Substitutions in a nanobody designed against a Streptomyces acyl carrier protein

The target is an acyl carrier protein from Streptomyces, a small protein of the kind that holds growing acyl chains during biosynthesis.

Target sequence: MTNVDMRISDILTGKLDVDPADVTPGASFEDLGLDSLAIVEFTEILQETFEVTFTDDDVSEVDSLADVSTLLRRRGVDV

Starting nanobody (VHH): QVQLQESGGGLVQPGGSLRLSCAASGTGAVLYLMGWYRQAPGKERELVASIRFSGTTKYAESVEGRFTISRDNVKNTLYLQMNSLKPEDTAMYYCRDMLRKSWGQGTQVTVSS

Here is the predicted structure of the unmutated complex.
């Protein structure tokens, strides 16, 4: 488990009340129980935590936690 | 399932203005991230402007200062006010629910003298 993956999991479980048992790399936002508002909040927390900026197009293209990790790497976040 | 219907396109002279509308139906859920995209002939579809339920907006550099995205949360309607139109704004314009990844059918905007 990478440092980035641990930090993402901490955000989901600690700030968004996601069940830790549901946090897997292939989990979709629906699998995590996140509605549209929670997805918006999650992306805002990610941007603040990792000091990156996502376009709204970026947000619209991610569907799973693996996609989030990929987007962060493309924005220069090193694990 | 959300259904999106655009209207307000047409033919306009350079320097003119148009206001596009997008009516959303088929859902009781809040539409938290909405956007306008456009596709010019021979080009890829591109994001023009987006708006969050909070009212926060973002614009493509090519339209900033000329276009204004807005929303009426009571009517569940998205708007794009387009001012100072140029021939390069000619495109099919699409409304999108960006989190549900739903598209409207599109409305044509043609800017020509």
């Amino acid at each position: 488990m990478t440092n980035v993956d641990m930090r993402i999991s901490d955000i989901l479980t600690g700030k968004l009340d996601v069940d830790p048992a549901d946090v897997t790399p292939g989990a979709s936002f629906e699998d995590l129980g996140l509605d549209s508002l929670a997805i918006v909040e999650f992306t805002e927390i990610l941007q603040e935590t990792f000091e990156v900026t996502f376009t709204d197009d970026d947000v619209s293209e991610v569907d799973s936690l693996a996609d989030v990790s990929t987007l962060l790497r493309r924005r220069g976040v090193d694990v | 399932q959300v259904q999106l219907q655009e209207s307000g396109g047409g033919l306009v002279q350079p320097g003119g203005s148009l206001r596009l509308s997008c009516a959303a139906s088929g859902t009781g859920a809040v539409l938290y991230l909405m956007g306008w995209y456009r596709q010019a002939p021979g080009k890829e579809r591109e994001l023009v402007a987006s708006i969050r339920f909070s009212g926060t907006t973002k614009y493509a550099e090519s339209v900033e200062g000329r276009f204004t995205i807005s929303r009426d949360n009571v009517k569940n309607t998205l708007y794009l006010q387009m001012n100072s139109l140029k021939p390069e704004d000619t495109a099919m314009y699409y409304c999108r629910d960006m989190l549900r990844k739903s598209w409207g059918q599109g409305t044509q905007v043609t800017v020509s003298s």

The site is mostly helical. The target's Ser36, Leu37, Ile39, Val40 and Val59 form a largely hydrophobic patch, while Glu44, Asp56, Asp57, Ser60, Glu61 and the loop residue Asp63 make the rest polar and acidic. Numbering runs sequentially along each chain, without an antibody scheme.

All structures and outcomes here are computed, and none is measured. Each candidate carries one binder substitution and is compared with the baseline, the best design up to that point.

1. Alanine goes in place of Tyr32, a CDR1 residue that rests against the target's Ser36 and Leu37. The predicted verdict is improved binding, so this becomes the baseline. Ala32 keeps those contacts, while the binder's Val30 gains a backbone hydrogen bond to Ser36 and packing against Leu37. Framework Leu47 also reaches the target's Asp56. Removing the ring probably lets CDR1 settle closer.

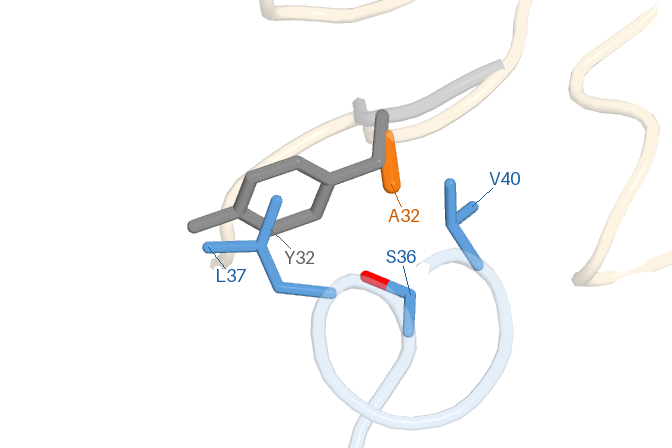
Alanine in place of Tyr32 near Ser36, Leu37 and Val40, with the old side chain gray, the new one orange and target residues blue. Here and below, any dashes link polar atoms that lie close in one sampled model; the text goes by what most predictions agree on, which may be fewer bonds.

2. Next is isoleucine in place of Phe53, which lies against the target's Leu37 from CDR2. Were the binder to take this on, the expected result would be weaker binding, so Phe53 stays. Isoleucine only grazes Leu37. Hydrophobicity alone seems insufficient, and the shorter, branched side chain probably lacks the ring's reach.

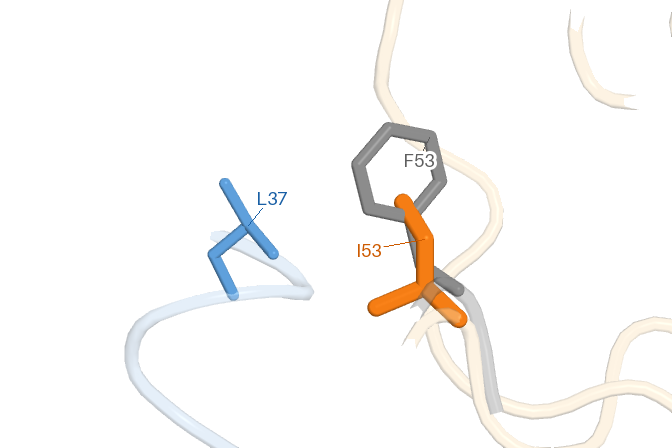
Isoleucine in place of Phe53, with the target's Leu37.

3. This candidate has phenylalanine in place of Lys58, a CDR2 residue that packs against the target's Asp56 and forms a salt bridge with it. It comes out as a predicted gain and is carried forward. Phe58 hardly meets Asp56, the binder's Leu47 loses its contact there, and the binder's Arg96 loses its hydrogen bond to the target's Ser60. These losses don't explain the gain, but they suggest that the lysine's salt bridge is dispensable.

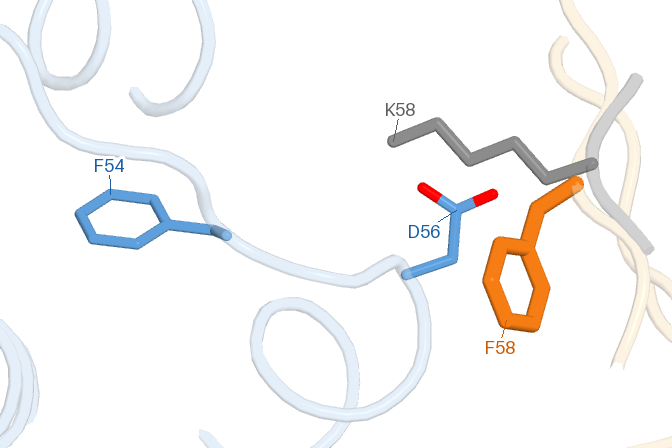
Phenylalanine in place of Lys58, with the target's Phe54 and Asp56.

4. Asparagine goes in place of Ser50, which sits snugly against the target's Asp56 and hydrogen-bonds to it from CDR2. The computed effect is strongly unfavorable for binding, and serine is kept. The variant has no reliable placement on the target. Asparagine can also donate hydrogen bonds, so the likely difficulty is its extra size or different geometry.

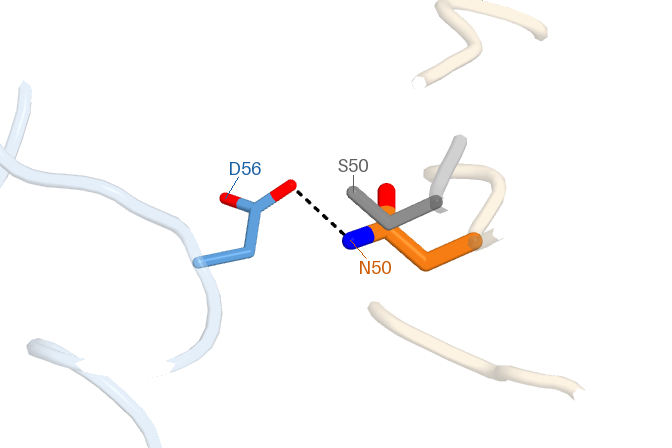
Asparagine in place of Ser50, with the target's Asp56.

5. At the same position, aspartate in place of Ser50 changes the hydroxyl bonded to the target's Asp56 into a carboxylate. Relative to the baseline, this greatly weakens the predicted association, and it is dropped. Again no trustworthy complex emerges. Repulsion from Asp56 is plausible, but neutral asparagine also fares badly, so the common explanation may be a space suited to a small hydroxyl.

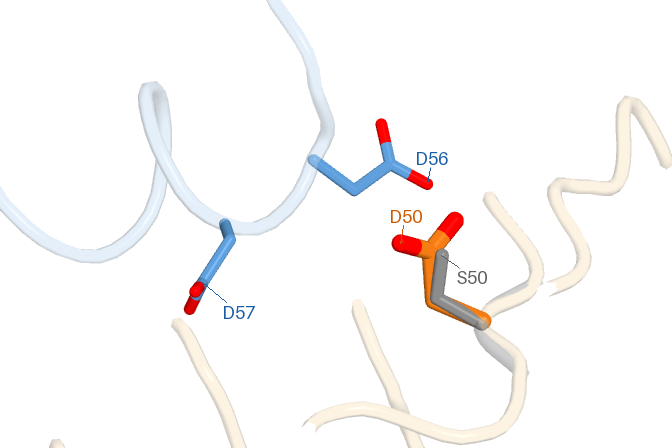
Aspartate in place of Ser50, laid onto the earlier design's pose, with the target's Asp56 and Asp57.

6. Here we have arginine in place of Leu33, a CDR1 residue nestled against the target's Asp56 and Val59. The mutant is expected to bind far less avidly than the baseline and is set aside. Its position on the target is uncertain. A positive charge may look attractive near Asp56, but a long, charged side chain probably cannot fit where leucine meets Val59.

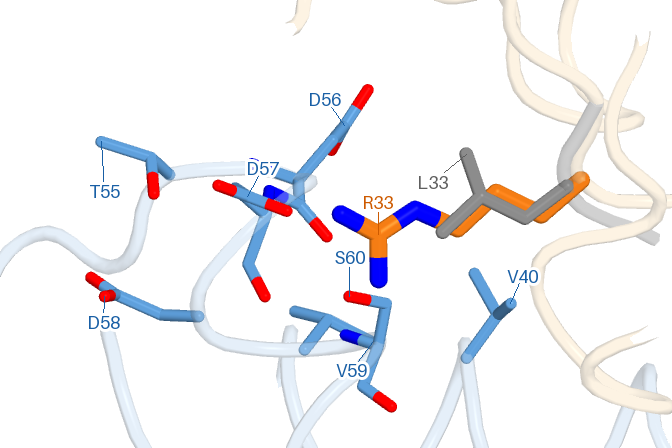
Arginine in place of Leu33, laid onto the earlier design's pose, with the target's Val40 and Thr55 through Ser60.

7. Alanine in place of Leu33 shortens the side chain touching the target's Asp56 and Val59. The predicted verdict is sharply reduced binding, so leucine remains. There is no dependable structure to read contacts from. A methyl group presumably leaves a gap, which together with the arginine result suggests that this position needs a matching nonpolar shape.

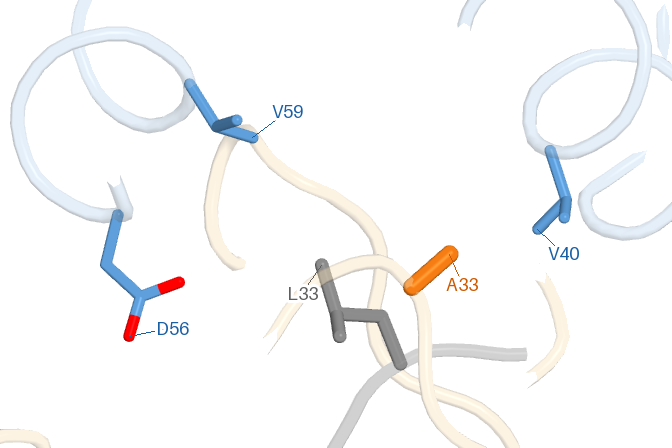
Alanine in place of Leu33, with the target's Val40, Asp56 and Val59.

8. In CDR3, phenylalanine goes in place of Leu99, which contacts the target's Ser36 and Ile39. Adopting it would mean a predicted loss of binding, so the baseline stands. The ring keeps those contacts and adds Val40 and Val59. The binder's Leu33 gains the target's Ser60, and its Arg52 gains packing on Asp56 and a hydrogen bond to the backbone of the target's Phe54. However, the binder's Lys101 loses its salt bridge to Asp63. The ring may shift CDR3 enough to cost more than the added contacts provide.

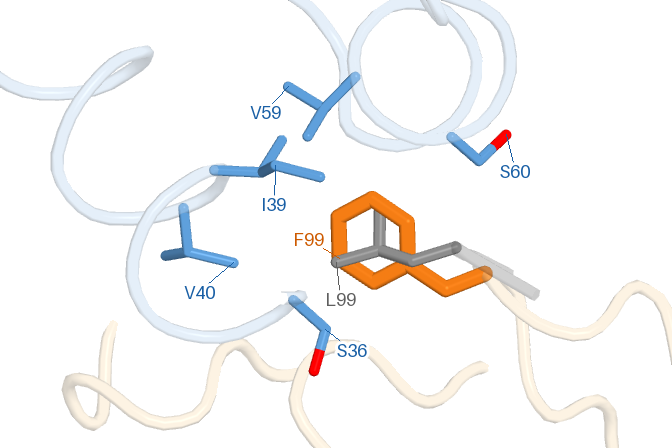
Phenylalanine in place of Leu99, with the target's Ser36, Ile39, Val40, Val59 and Ser60.

9. Serine in place of Phe53 removes the ring lying on the target's Leu37. This is computed as a loss and is not kept. Like isoleucine, serine makes only glancing contact with Leu37. Since the nonpolar and the polar replacement both fall short, reach and surface area probably matter here.

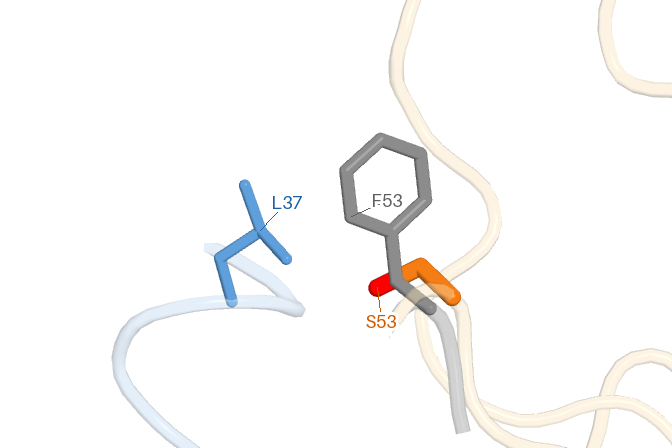
Serine in place of Phe53, with the target's Leu37.

10. Glycine goes in place of Val30, the CDR1 residue leaning on the target's Leu37. The modelled effect on binding is unfavorable, so valine stays. Gly30 has no lasting contact with the target, although the binder's Leu99 picks up Val59. Lost hydrophobic cover for Leu37 is the likely cost, perhaps along with a floppier loop.

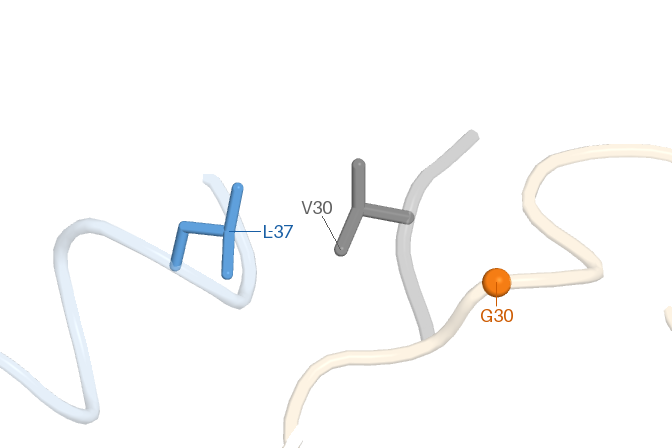
Glycine in place of Val30, with the target's Leu37.

11. This candidate puts phenylalanine in place of Leu33, against the target's Asp56 and Val59. Compared with the baseline, the predicted association is much weaker, and leucine is retained. Phe33 touches the same residues, while the binder's Arg96 regains its hydrogen bond to Ser60 and Lys101 packs against Glu61. But the binder's Arg52 loses its contact with Val40 and its salt bridge to Glu44. The ring probably crowds that arginine. With alanine and arginine also disfavored, position 33 appears to need leucine's size and shape.

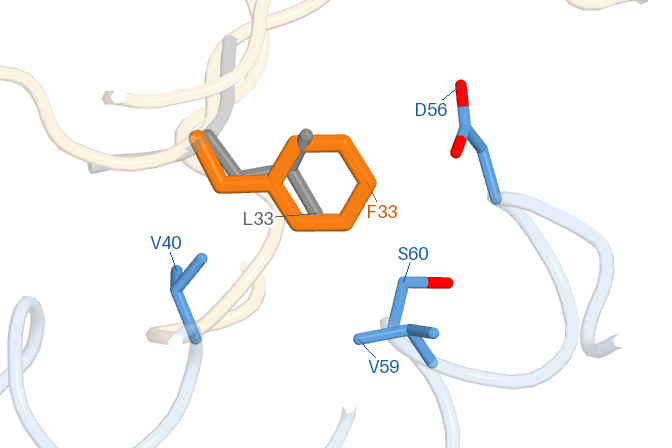
Phenylalanine in place of Leu33, with the target's Val40, Asp56, Val59 and Ser60.

12. Asparagine goes in place of Ala32, which sits against the target's Ser36 and Leu37. The model expects this mutant to bind far less avidly, so Ala32 stays. No convincing binding arrangement is found. Size alone is an unlikely explanation, since the larger tyrosine does fit in the starting design. A polar amide may be poorly satisfied against Leu37, where a methyl group sits comfortably.

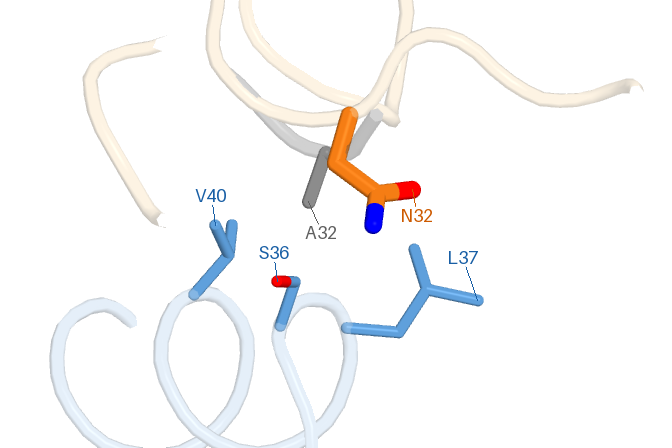
Asparagine in place of Ala32, laid onto the earlier design's pose, with the target's Ser36, Leu37 and Val40.

13. Aspartate in place of Phe53 brings a charge to the position covering the target's Leu37. The computed verdict is greatly reduced binding, and phenylalanine is kept. The binder docks differently, with Asp53 making no consistent target contact. Besides losing the ring, as isoleucine and serine do, this variant adds negative charge against an acidic target, which may explain the larger drop.

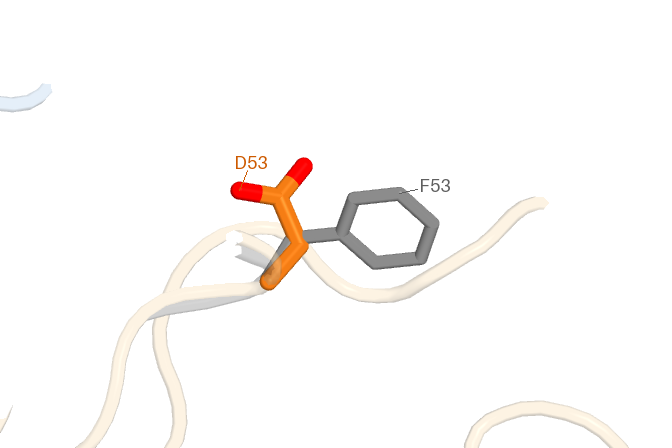
Aspartate in place of Phe53, with the old binder laid onto the new pose and no target residue near enough to draw.

14. Glycine goes in place of Arg100, a CDR3 residue that just brushes the target's Ser36. With this substitution, the expected result is an improvement in binding, and it joins the baseline. Gly100 makes no persistent target contact itself, but the binder's Ala32 gains a backbone hydrogen bond to Ser36 and Leu99 reaches Val59. The benefit looks indirect: shedding a bulky side chain or freeing the backbone may help the neighboring residues seat.

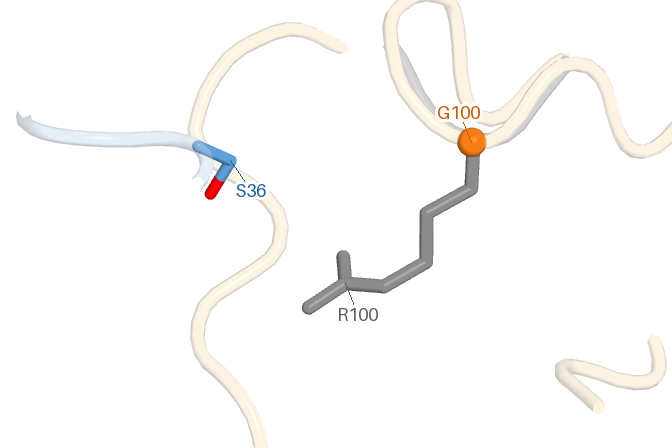
Glycine in place of Arg100, with the target's Ser36.

15. Next is phenylalanine in place of Arg52, a CDR2 residue that lies along the target's Val40 and forms salt bridges with Glu44 and Asp56. It registers as a large predicted loss, so arginine stays. The variant cannot be placed with confidence. A ring might cover Val40, but it cannot pair with the carboxylates. Unlike Lys58, this basic residue appears central to the interface.

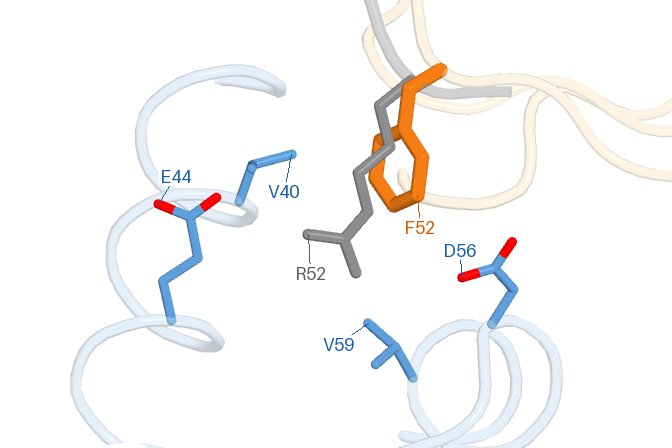
Phenylalanine in place of Arg52, with the target's Val40, Glu44, Asp56 and Val59.

16. Serine goes in place of Val30, which now packs against the target's Leu37 and makes a backbone hydrogen bond to Ser36. The effect is predicted to be unfavorable for binding, and valine is retained. Ser30 hydrogen-bonds to Ser36 but gives up the Leu37 contact, and the binder's Ala32 loses its backbone hydrogen bond to Ser36. As with glycine, the missing nonpolar side chain is the likely cause.

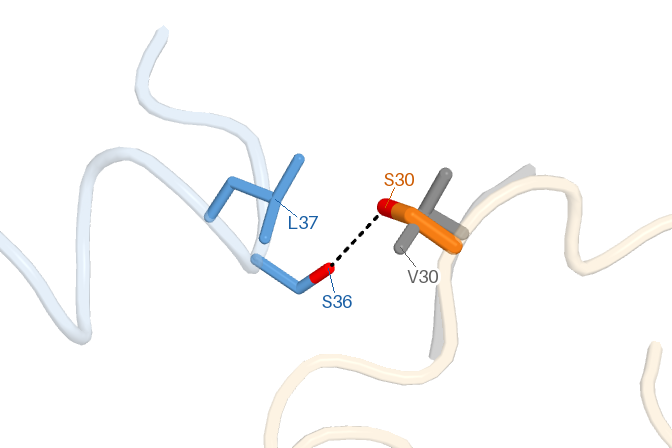
Serine in place of Val30, with the target's Ser36 and Leu37.

17. This candidate has phenylalanine in place of Leu31, a CDR1 residue in only marginal contact with the target's Ser36. Relative to the baseline, it weakens the predicted association and is left out. Phe31 is just as marginal against Ser36, so the contacts don't account for the decline.

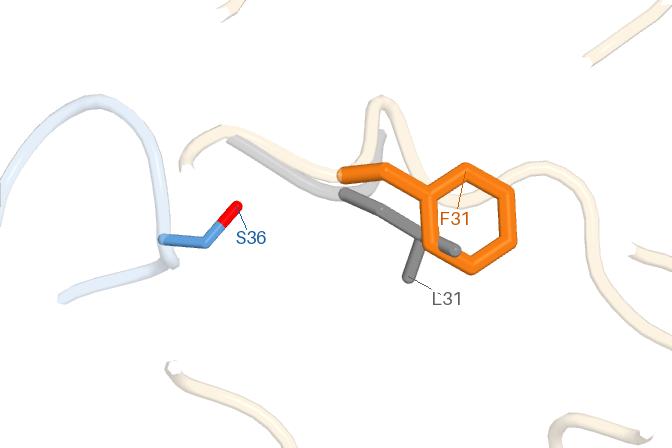
Phenylalanine in place of Leu31, with the target's Ser36.

The best design overall is candidate 14, with alanine in place of Tyr32, phenylalanine in place of Lys58 and glycine in place of Arg100. It is predicted to bind far better than the starting nanobody, and its interface is modelled with confidence.

Final sequence: QVQLQESGGGLVQPGGSLRLSCAASGTGAVLALMGWYRQAPGKERELVASIRFSGTTFYAESVEGRFTISRDNVKNTLYLQMNSLKPEDTAMYYCRDMLGKSWGQGTQVTVSS

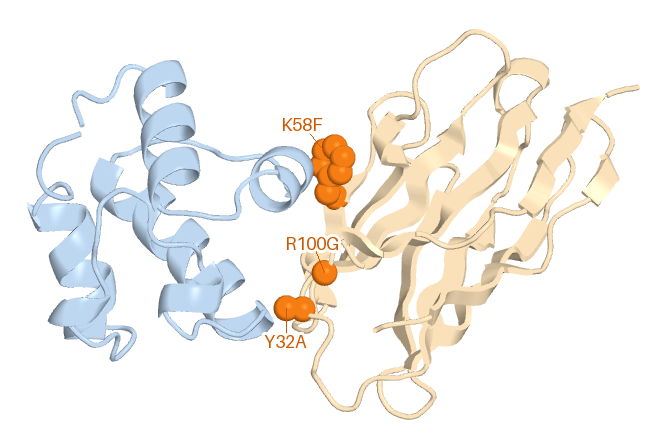
The whole final complex, with the target pale blue, the binder pale orange and the side chains that differ from the start as orange spheres.

So what does this target want? On the hydrophobic patch, the predictions favor well-fitted nonpolar side chains. The binder's Val30, Ala32 and aromatic Phe53 cover the target's Leu37, while the backbones of Val30 and Ala32 hydrogen-bond to Ser36. Leucine suits binder position 33, against Asp56 and Val59, and position 99, against Ser36, Ile39 and Val59. Glycine is preferred to arginine at 100.

On the acidic side, the predictions favor precisely placed partners: a small hydroxyl at binder position 50 for Asp56, and arginine at 52 for Glu44 and Asp56. The binder's Tyr37 and Leu47 meet Asp57, Met98 lies against Asp56 and Ser60, and Lys101 engages Asp63 and the Ser60 backbone, though no substitution tests these positions.

The predictions argue against aspartate at binder positions 50 and 53, asparagine at 32 and 50, smaller side chains at 30, 33 and 53, arginine at 33, and phenylalanine at 31, 33, 52 and 99. Even on this acidic target, they favor positive charge only in the right places: Arg52 needs to stay, while replacing Lys58 and Arg100 improves the computed binding.